# Tuning a minibinder against a bacterial anti-sigma factor antagonist

Target, a bacterial anti-sigma factor antagonist: MEITSRKMETNTIVSINGRLDAVSAPEFQNALLGLIDDGATMLLLDFDGVDYISSAGLRSILVVAKKLRSGQGELSVAMLHDTVKEVFEISGFSSILPIFDTVEAALS

Starting binder: MSVEEILEEILEALLQLGQRLEETGDKEIRENYAFLRAKFIQIFRVDDDEEEVIELAEELAGPVSGFPPRVVRALEELVEELEEEEEEEEEQ

All structures and binding changes here were computed, not measured, and reflect how a model judged each variant's interface.

## Binder helices 1 and 2 and the loop beyond

The first variant was Glu5→Asp + Ile41→Ala + Asp47→Glu. In the starting binder, Glu5 had no lasting contact, Ile41 lay against target Ser95 and Ile96, and Asp47 formed a salt bridge with target Arg69. With these swaps, the predicted association improved, and the variant became the baseline, the design to beat. Asp5 gained a salt bridge to target Arg59, Glu47 both paired with and packed against Arg69, and Ala41 largely withdrew from the target. Better charge pairing may have helped, though no swap was tested alone.

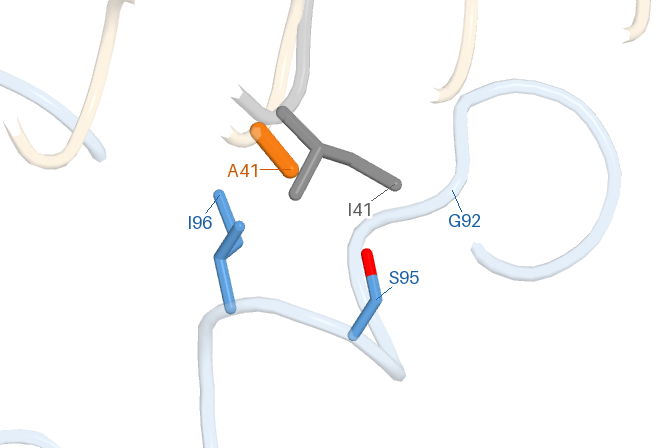
Ile41→Ala beside target Gly92, Ser95 and Ile96, with the old side chain gray, the new one orange and target residues blue. These views use one predicted model apiece and draw its polar contacts as dashes; the discussion ignores those that don't recur across predictions.

Leu11→Ala shortened a helix 1 side chain that rested on target Leu58 and Phe93. Engineered into the baseline, it tightened predicted binding and was carried forward. Ala11 only grazed target Ser91 and Phe93, but binder Ser2 and Glu8 gained hydrogen bonds to target Arg59 and Ser55, respectively. The smaller residue may have let the helix settle more favorably.

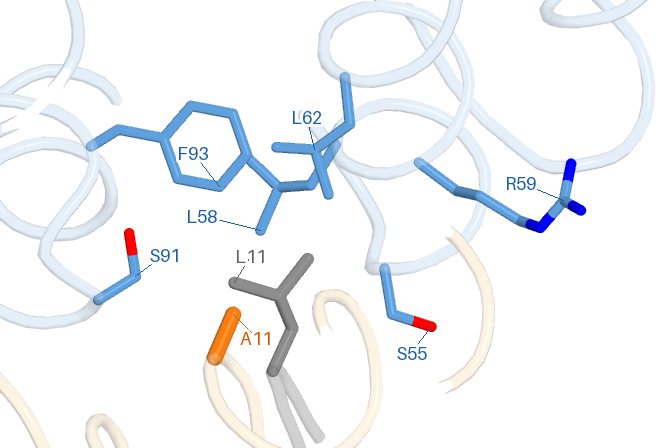
Leu11→Ala near target Leu58, Ser91 and Phe93.

Next came Glu8→Pro + Ala11→Tyr + Glu47→Tyr. Glu8 bonded to target Ser55 and Arg59, Ala11 brushed the target, and Glu47 paired with target Arg69. The way I see it, this was a large loss for predicted binding. The model could not place the binder reliably. Proline disrupts helices, tyrosine could crowd position 11, and two acidic partners for the arginines were gone, so any of the swaps could have been responsible.

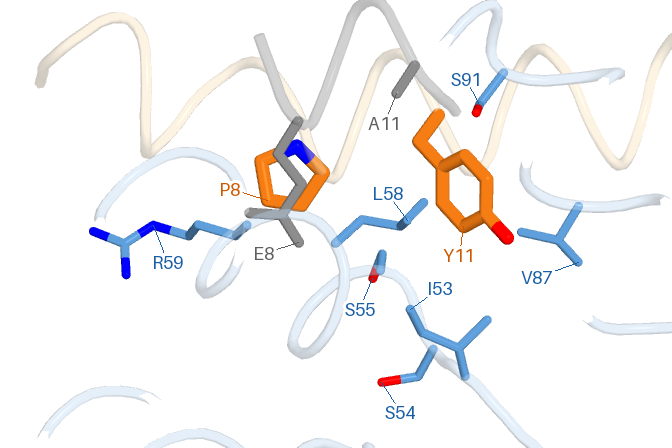
Glu8→Pro and Ala11→Tyr near target Ser55, Leu58, Arg59 and Ser91.

In Glu4→Gln + Phe40→Glu + Ile43→Met, the outgoing Glu4 lay along target Arg59, Leu62, Val63 and Lys66. Phe40 covered target Gly92, Phe93 and Ile96, while Ile43 skimmed Lys66. Versus the baseline, this variant was predicted to be a far weaker binder. No dependable arrangement emerged. A charge on the greasy patch under Phe40 was a plausible cause, though not an isolated one.

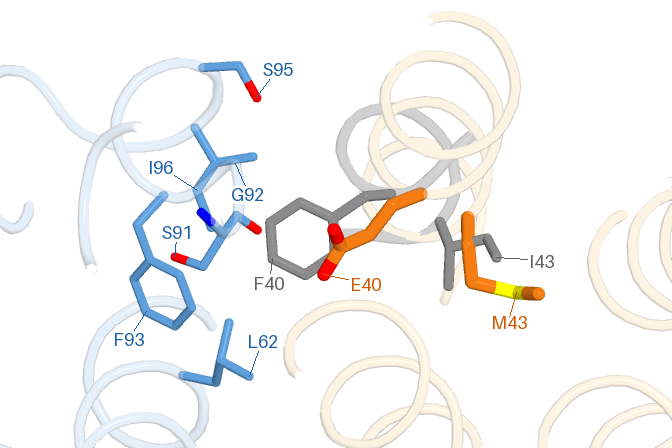
Phe40→Glu and Ile43→Met, overlaid on the baseline pose, with target Leu62, Gly92, Phe93 and Ile96.

Leu15→Lys replaced a helix 1 residue nestled against target Val87, Ile90 and Ser91. With this swap, the modelled association deteriorated sharply. The binder's position became uncertain, probably because lysine's charge would have to shed water to sit on this mostly nonpolar surface.

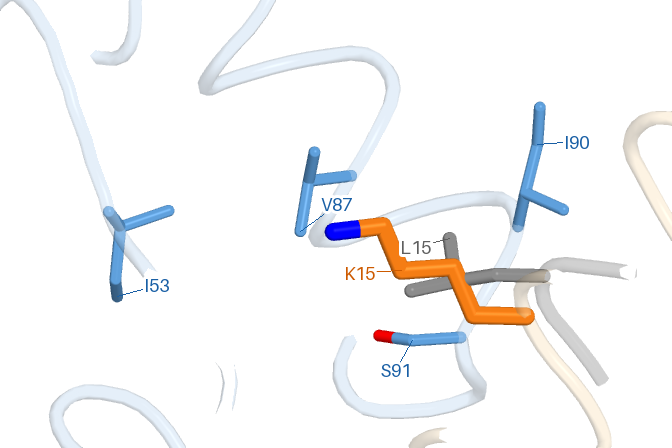
Leu15→Lys, overlaid on the baseline pose, with target Val87, Ile90 and Ser91.

Glu8→Asp kept the charge but removed one carbon from the side chain that hydrogen-bonded to target Ser55 and formed a salt bridge with target Arg59. Introduced into the baseline, it loosened predicted binding greatly. The model found no convincing complex. Charge alone appeared insufficient: glutamate's reach, and perhaps its greater comfort in a helix, seemed to matter.

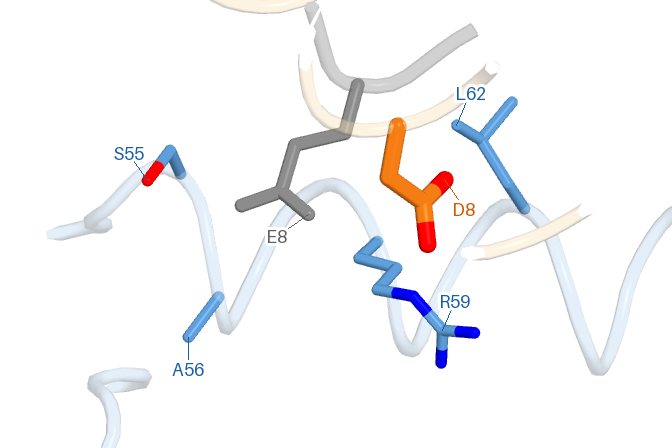
Glu8→Asp, overlaid on the baseline pose, with target Ser55, Ala56 and Arg59.

## Along the target helix from Arg59 to Arg69

Leu7→Phe + Ile43→Phe + Phe44→Leu rearranged the binder's hydrophobic residues. Leu7 touched target Leu62, Ile43 brushed target Lys66, and Phe44 spanned target Leu62, Ala65, Lys66, Arg69 and Ile96. As I read it, the combination was a major predicted loss. Phe7 spread onto target Leu58, Arg59 and Phe93, but Phe43 found no stable partner and Leu44 kept only Ile96. The added packing at position 7 apparently did not offset the losses.

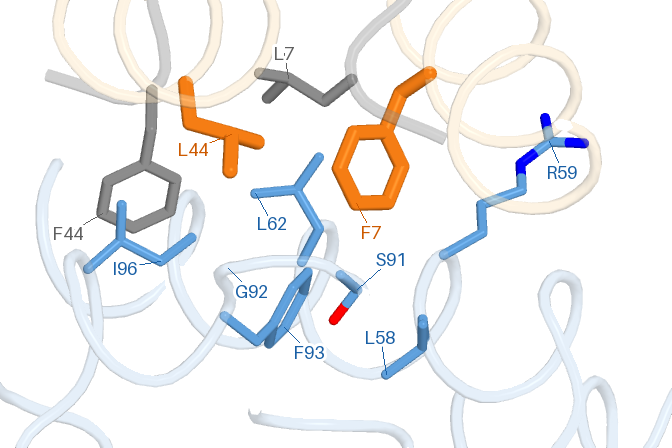
Phe44→Leu and Leu7→Phe with target Leu58, Leu62, Phe93 and Ile96.

Glu4→Asn + Asp5→Arg + Arg45→Asn altered three charges. Glu4 ran along the target helix, Asp5 paired with target Arg59, and Arg45 bonded to the backbone of target Ser95 while lying against the like-charged Arg69. Versus the baseline, this variant was computed to be much weaker. Asn45 hydrogen-bonded to Arg69, but Asn4 merely grazed target Lys66, Arg5 lost the salt bridge, and binder Glu8 let go of target Ser55. Removing acids beside a basic surface was probably part of the cost.

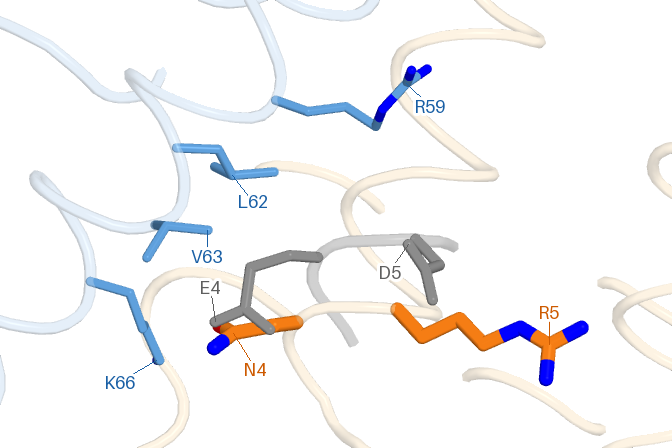
Glu4→Asn and Asp5→Arg with target Arg59, Leu62, Val63 and Lys66.

Asp5→Tyr + Tyr33→Met + Arg37→Gln involved both helices. Besides Asp5's salt bridge to target Arg59, Tyr33 packed on target Ile90 and bonded to its backbone, and Arg37 engaged target Glu89, Gly92 and Ser94. With these swaps, the predicted association declined. Tyr5 and Met33 hardly reached their partners, while Gln37 bonded to the Ile90 backbone instead. That bond probably replaced only part of the lost polar network.

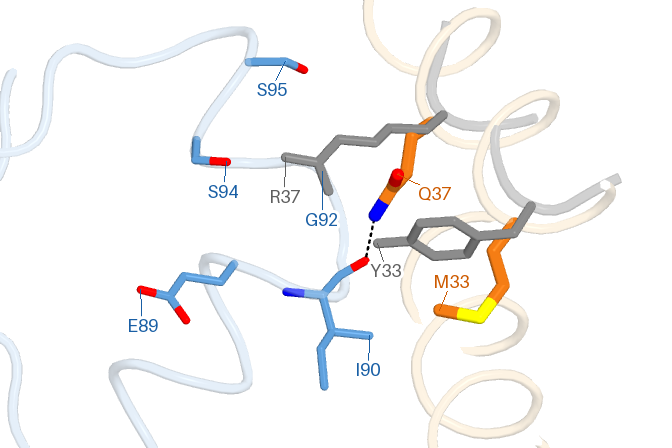
Arg37→Gln and Tyr33→Met with target Glu89, Ile90, Gly92 and Ser94.

Phe44→Leu was then tried alone, replacing the helix 2 ring that stretched from target Leu62 to Arg69 and across to Ile96. Built into the baseline, it loosened modelled binding severely. Leu44 touched target Leu62, Phe93 and Ile96 but left Ala65, Lys66 and Arg69, and binder Glu8 lost its bond to target Ser55. Being hydrophobic seemed insufficient here without the ring's shape.

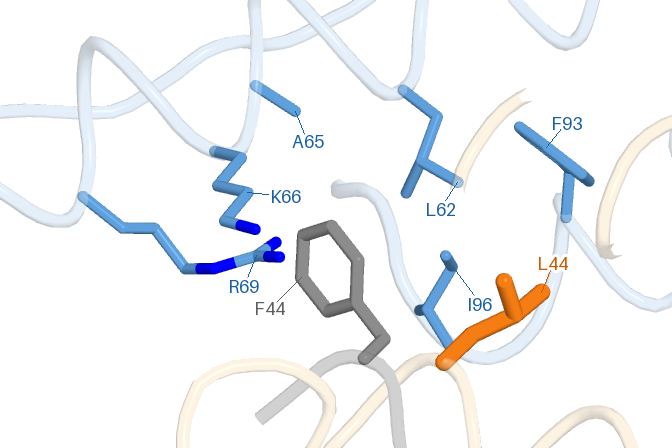
Phe44→Leu with target Leu62, Ala65, Lys66, Arg69, Phe93 and Ile96.

Val46→Asp put an acid in the loop after helix 2, where valine made a backbone hydrogen bond with target Lys66. To my eye, it was a non-event for predicted binding, and the baseline stood. Asp46 formed a salt bridge with Lys66, but binder Glu47 lost its own with target Arg69. One ion pair seemed to have been traded for another.

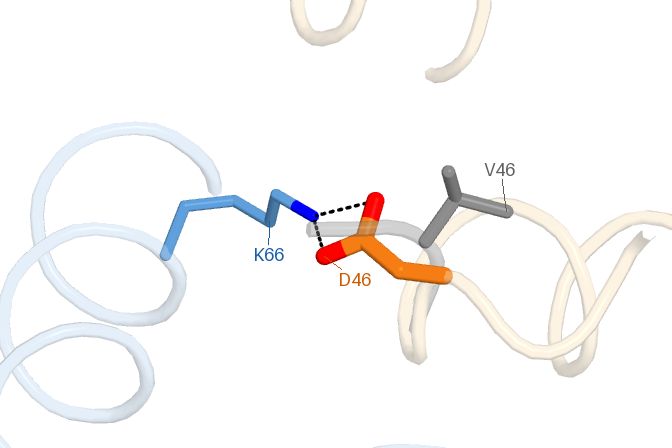
Val46→Asp beside target Lys66.

## Around target Leu62, Phe93 and Ile96

Leu7→Lys changed the helix 1 residue that leaned on target Leu62. Versus the baseline, this variant was expected to bind far more weakly. Its placement could not be trusted. Lysine probably suited neither the nonpolar Leu62 nor the positive charges of target Arg59 and Lys66 nearby.

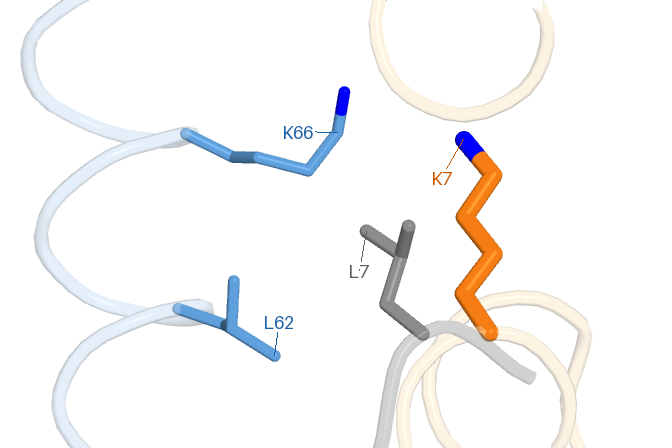
Leu7→Lys, overlaid on the baseline pose, with target Leu62 and Lys66.

Phe40→Asn exchanged the ring over target Gly92, Phe93 and Ile96 for a small amide. With it, the computed association deteriorated badly. The model settled on no clear binding mode. Together with the earlier glutamate variant, this suggested that the patch needed a large nonpolar cover, since even an uncharged polar residue did not serve.

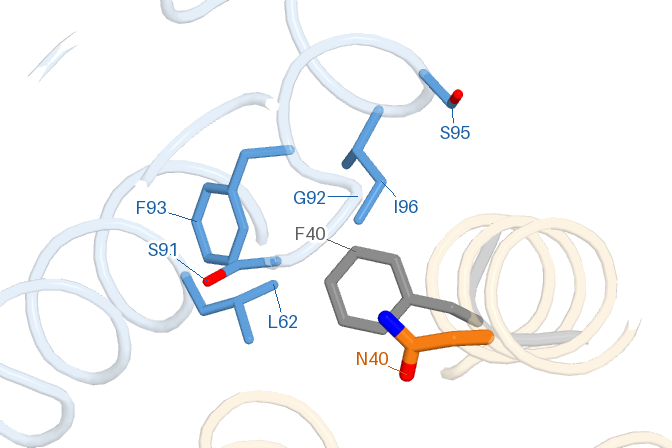
Phe40→Asn with target Gly92, Phe93 and Ile96.

Phe44→Ala cut the ring lying across target Leu62, Ala65, Lys66, Arg69 and Ile96 down to a methyl group. Placed in the baseline, it loosened predicted binding, though less than leucine had. Ala44 retained only Ile96, while binder Glu4 gained a salt bridge to Lys66 and Glu47 packed against that same lysine. These adjustments may have softened the loss; side-chain size alone did not explain the order.

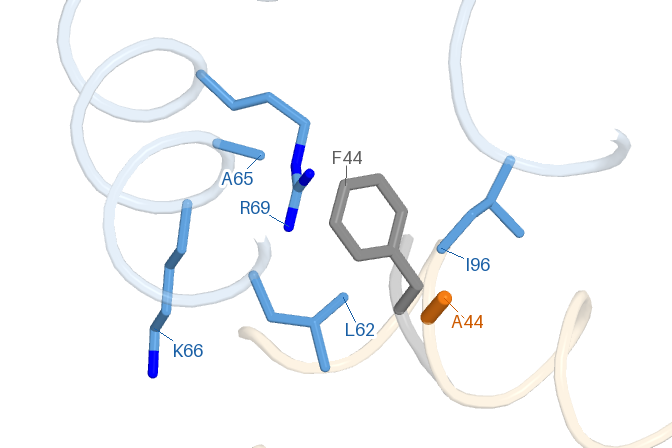
Phe44→Ala with target Leu62, Ala65, Lys66, Arg69 and Ile96.

Val3→Ile + Asp5→Met + Ala11→Leu lay entirely in helix 1. Val3 skimmed target Lys66, Asp5 paired with target Arg59, and Ala11 grazed target Ser91 and Phe93. My reading is that the trio was a large predicted loss. Ile3 stayed peripheral and Met5 gave up the salt bridge. Leu11 packed on target Leu58, Leu62, Ser91 and Phe93, yet binder Ser2 lost its bond to Arg59. This fitted the earlier preference for alanine at 11, although the missing acid could also have contributed.

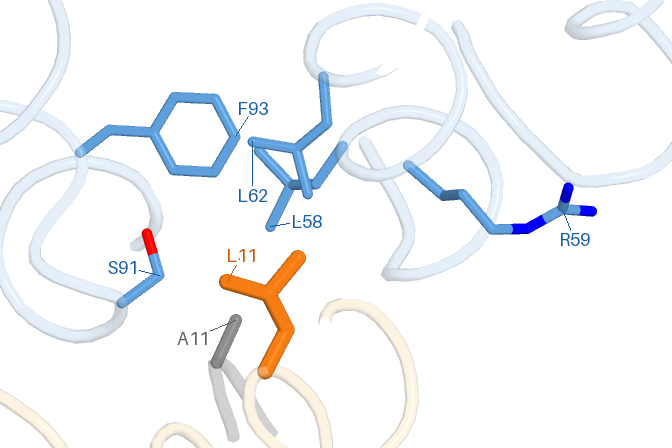
Ala11→Leu with target Leu58, Leu62, Ser91 and Phe93.

## Target Ile90 and the interface edges

Tyr33→Ile removed the helix 2 residue that both packed on target Ile90 and hydrogen-bonded to its backbone. Versus the baseline, this variant was modelled as a much weaker binder. Ile33 made no lasting contact, and binder Arg37 shifted toward Ile90, abandoning target Gly92 and Ser94. Tyrosine's reach and hydroxyl probably both mattered, as methionine had not supplied the bond either.

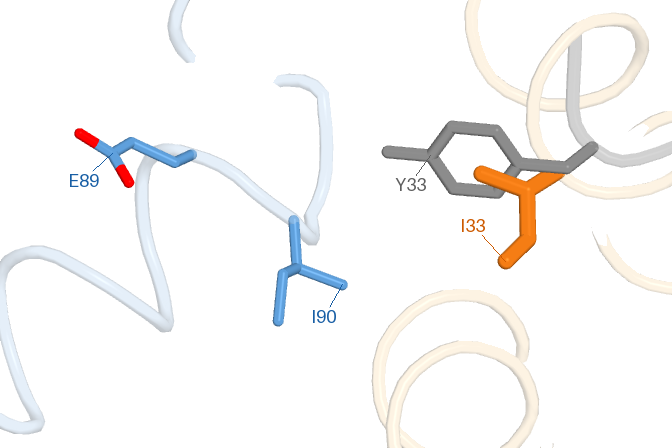
Tyr33→Ile with target Glu89 and Ile90.

Ala11→Met + Leu15→Ile + Arg45→Lys followed. Ala11 had only slight contact, Leu15 sat on target Val87, Ile90 and Ser91, and Arg45 touched target Arg69 and the Ser95 backbone. With these swaps, the predicted association worsened. Met11 packed much as leucine had, Ile15 lost Val87, and Lys45 lost the Ser95 bond. Extra bulk at 11 again accompanied a decline, but its share of the blame was unclear.

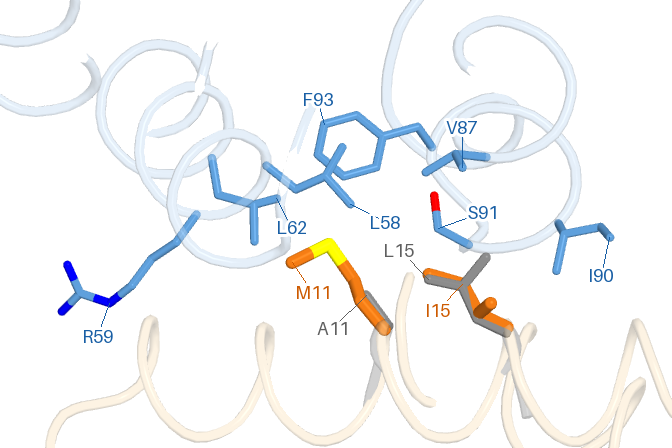
Ala11→Met and Leu15→Ile with target Leu58, Val87, Ile90, Ser91 and Phe93.

Leu15→Met + Lys27→Pro + Arg70→Glu combined the residue on target Val87, Ile90 and Ser91 with two, in binder helices 2 and 4, that had no stable target contact. Engineered into the baseline, the set tightened predicted binding and was carried forward. Met15 kept Ile90 and Ser91 and reached target Leu58 in place of Val87, while Pro27 and Glu70 stayed off the interface. Methionine's flexible chain may have fitted better, but the distant swaps could have acted through the binder's fold or overall charge.

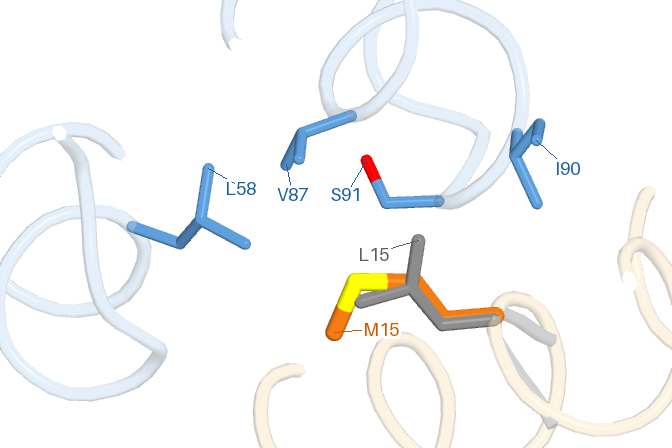
Leu15→Met with target Leu58, Val87, Ile90 and Ser91.

Arg37→Tyr + Phe44→Trp + Glu47→Ala changed helix 2 and its loop. Arg37 bonded to target Glu89 and Ser94, Phe44 spanned target Leu62 to Arg69, and Glu47 paired with Arg69. The way I see it, this was a heavy loss for modelled binding. Trp44 kept much of the packing but left Leu62, and neither Tyr37 nor Ala47 held the target. The binder shifted, and its Glu12 parted from target Ser55. Lost polar anchors, the larger ring or both may have moved it.

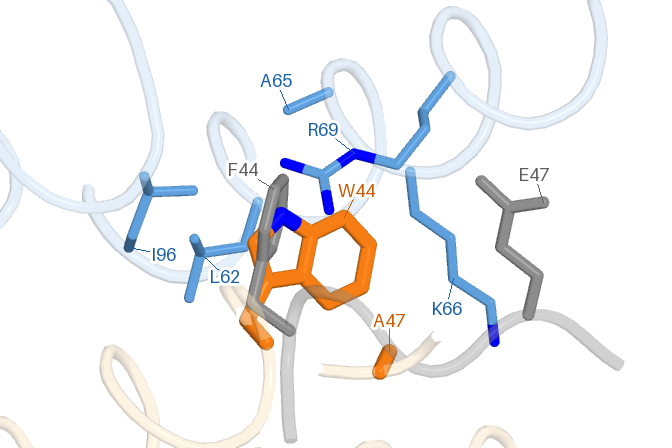
Phe44→Trp and Glu47→Ala with target Leu62, Ala65, Lys66, Arg69 and Ile96.

## What this target wants from a binder

The best design carried Glu5→Asp + Leu11→Ala + Leu15→Met + Lys27→Pro + Ile41→Ala + Asp47→Glu + Arg70→Glu. It was predicted to bind far better than the starting binder, with a confidently modelled interface.

Final binder: MSVEDILEEIAEALMQLGQRLEETGDPEIRENYAFLRAKFAQIFRVEDDEEEVIELAEELAGPVSGFPPEVVRALEELVEELEEEEEEEEEQ

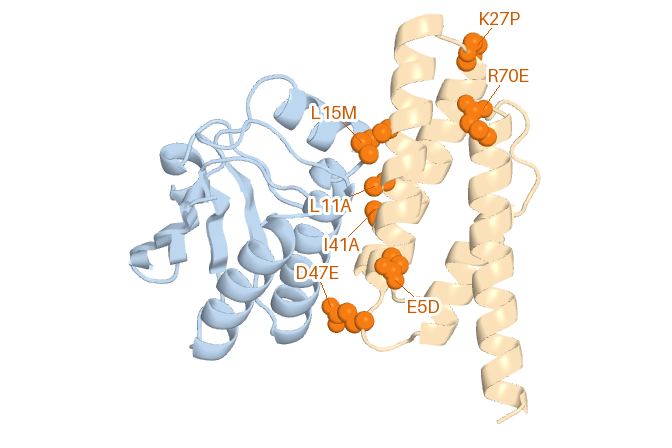
The final complex, with the target pale blue, the binder pale orange and side chains that differ from the start as orange spheres.

The predictions favored a nonpolar center with well-matched shapes: binder Leu7 on target Leu62, Met15 or leucine on target Ile90 and Ser91, Phe40 over target Gly92, Phe93 and Ile96, and Phe44 spanning target Leu62 to Arg69. At binder position 11 they preferred alanine, even though larger residues touched more of the target.

Around that center, they favored acids facing the target's arginines: Asp5 and Glu8 at Arg59, and Glu47 at Arg69. Glu8 needed its full length and, like binder Glu12, also bonded to target Ser55. Binder Tyr33 and Arg37 supplied hydrogen bonds to the target backbone at Ile90 and Glu89. The evidence for Asp5, Met15, Arg37 and Glu47 came only from combined swaps.

The predictions argued against lysine at binder positions 7 and 15, polar residues at 40, bulk at 11, a shorter acid at 8, and giving up the rings at 33 and 44. An added salt bridge offered no predicted gain when a neighboring one was lost.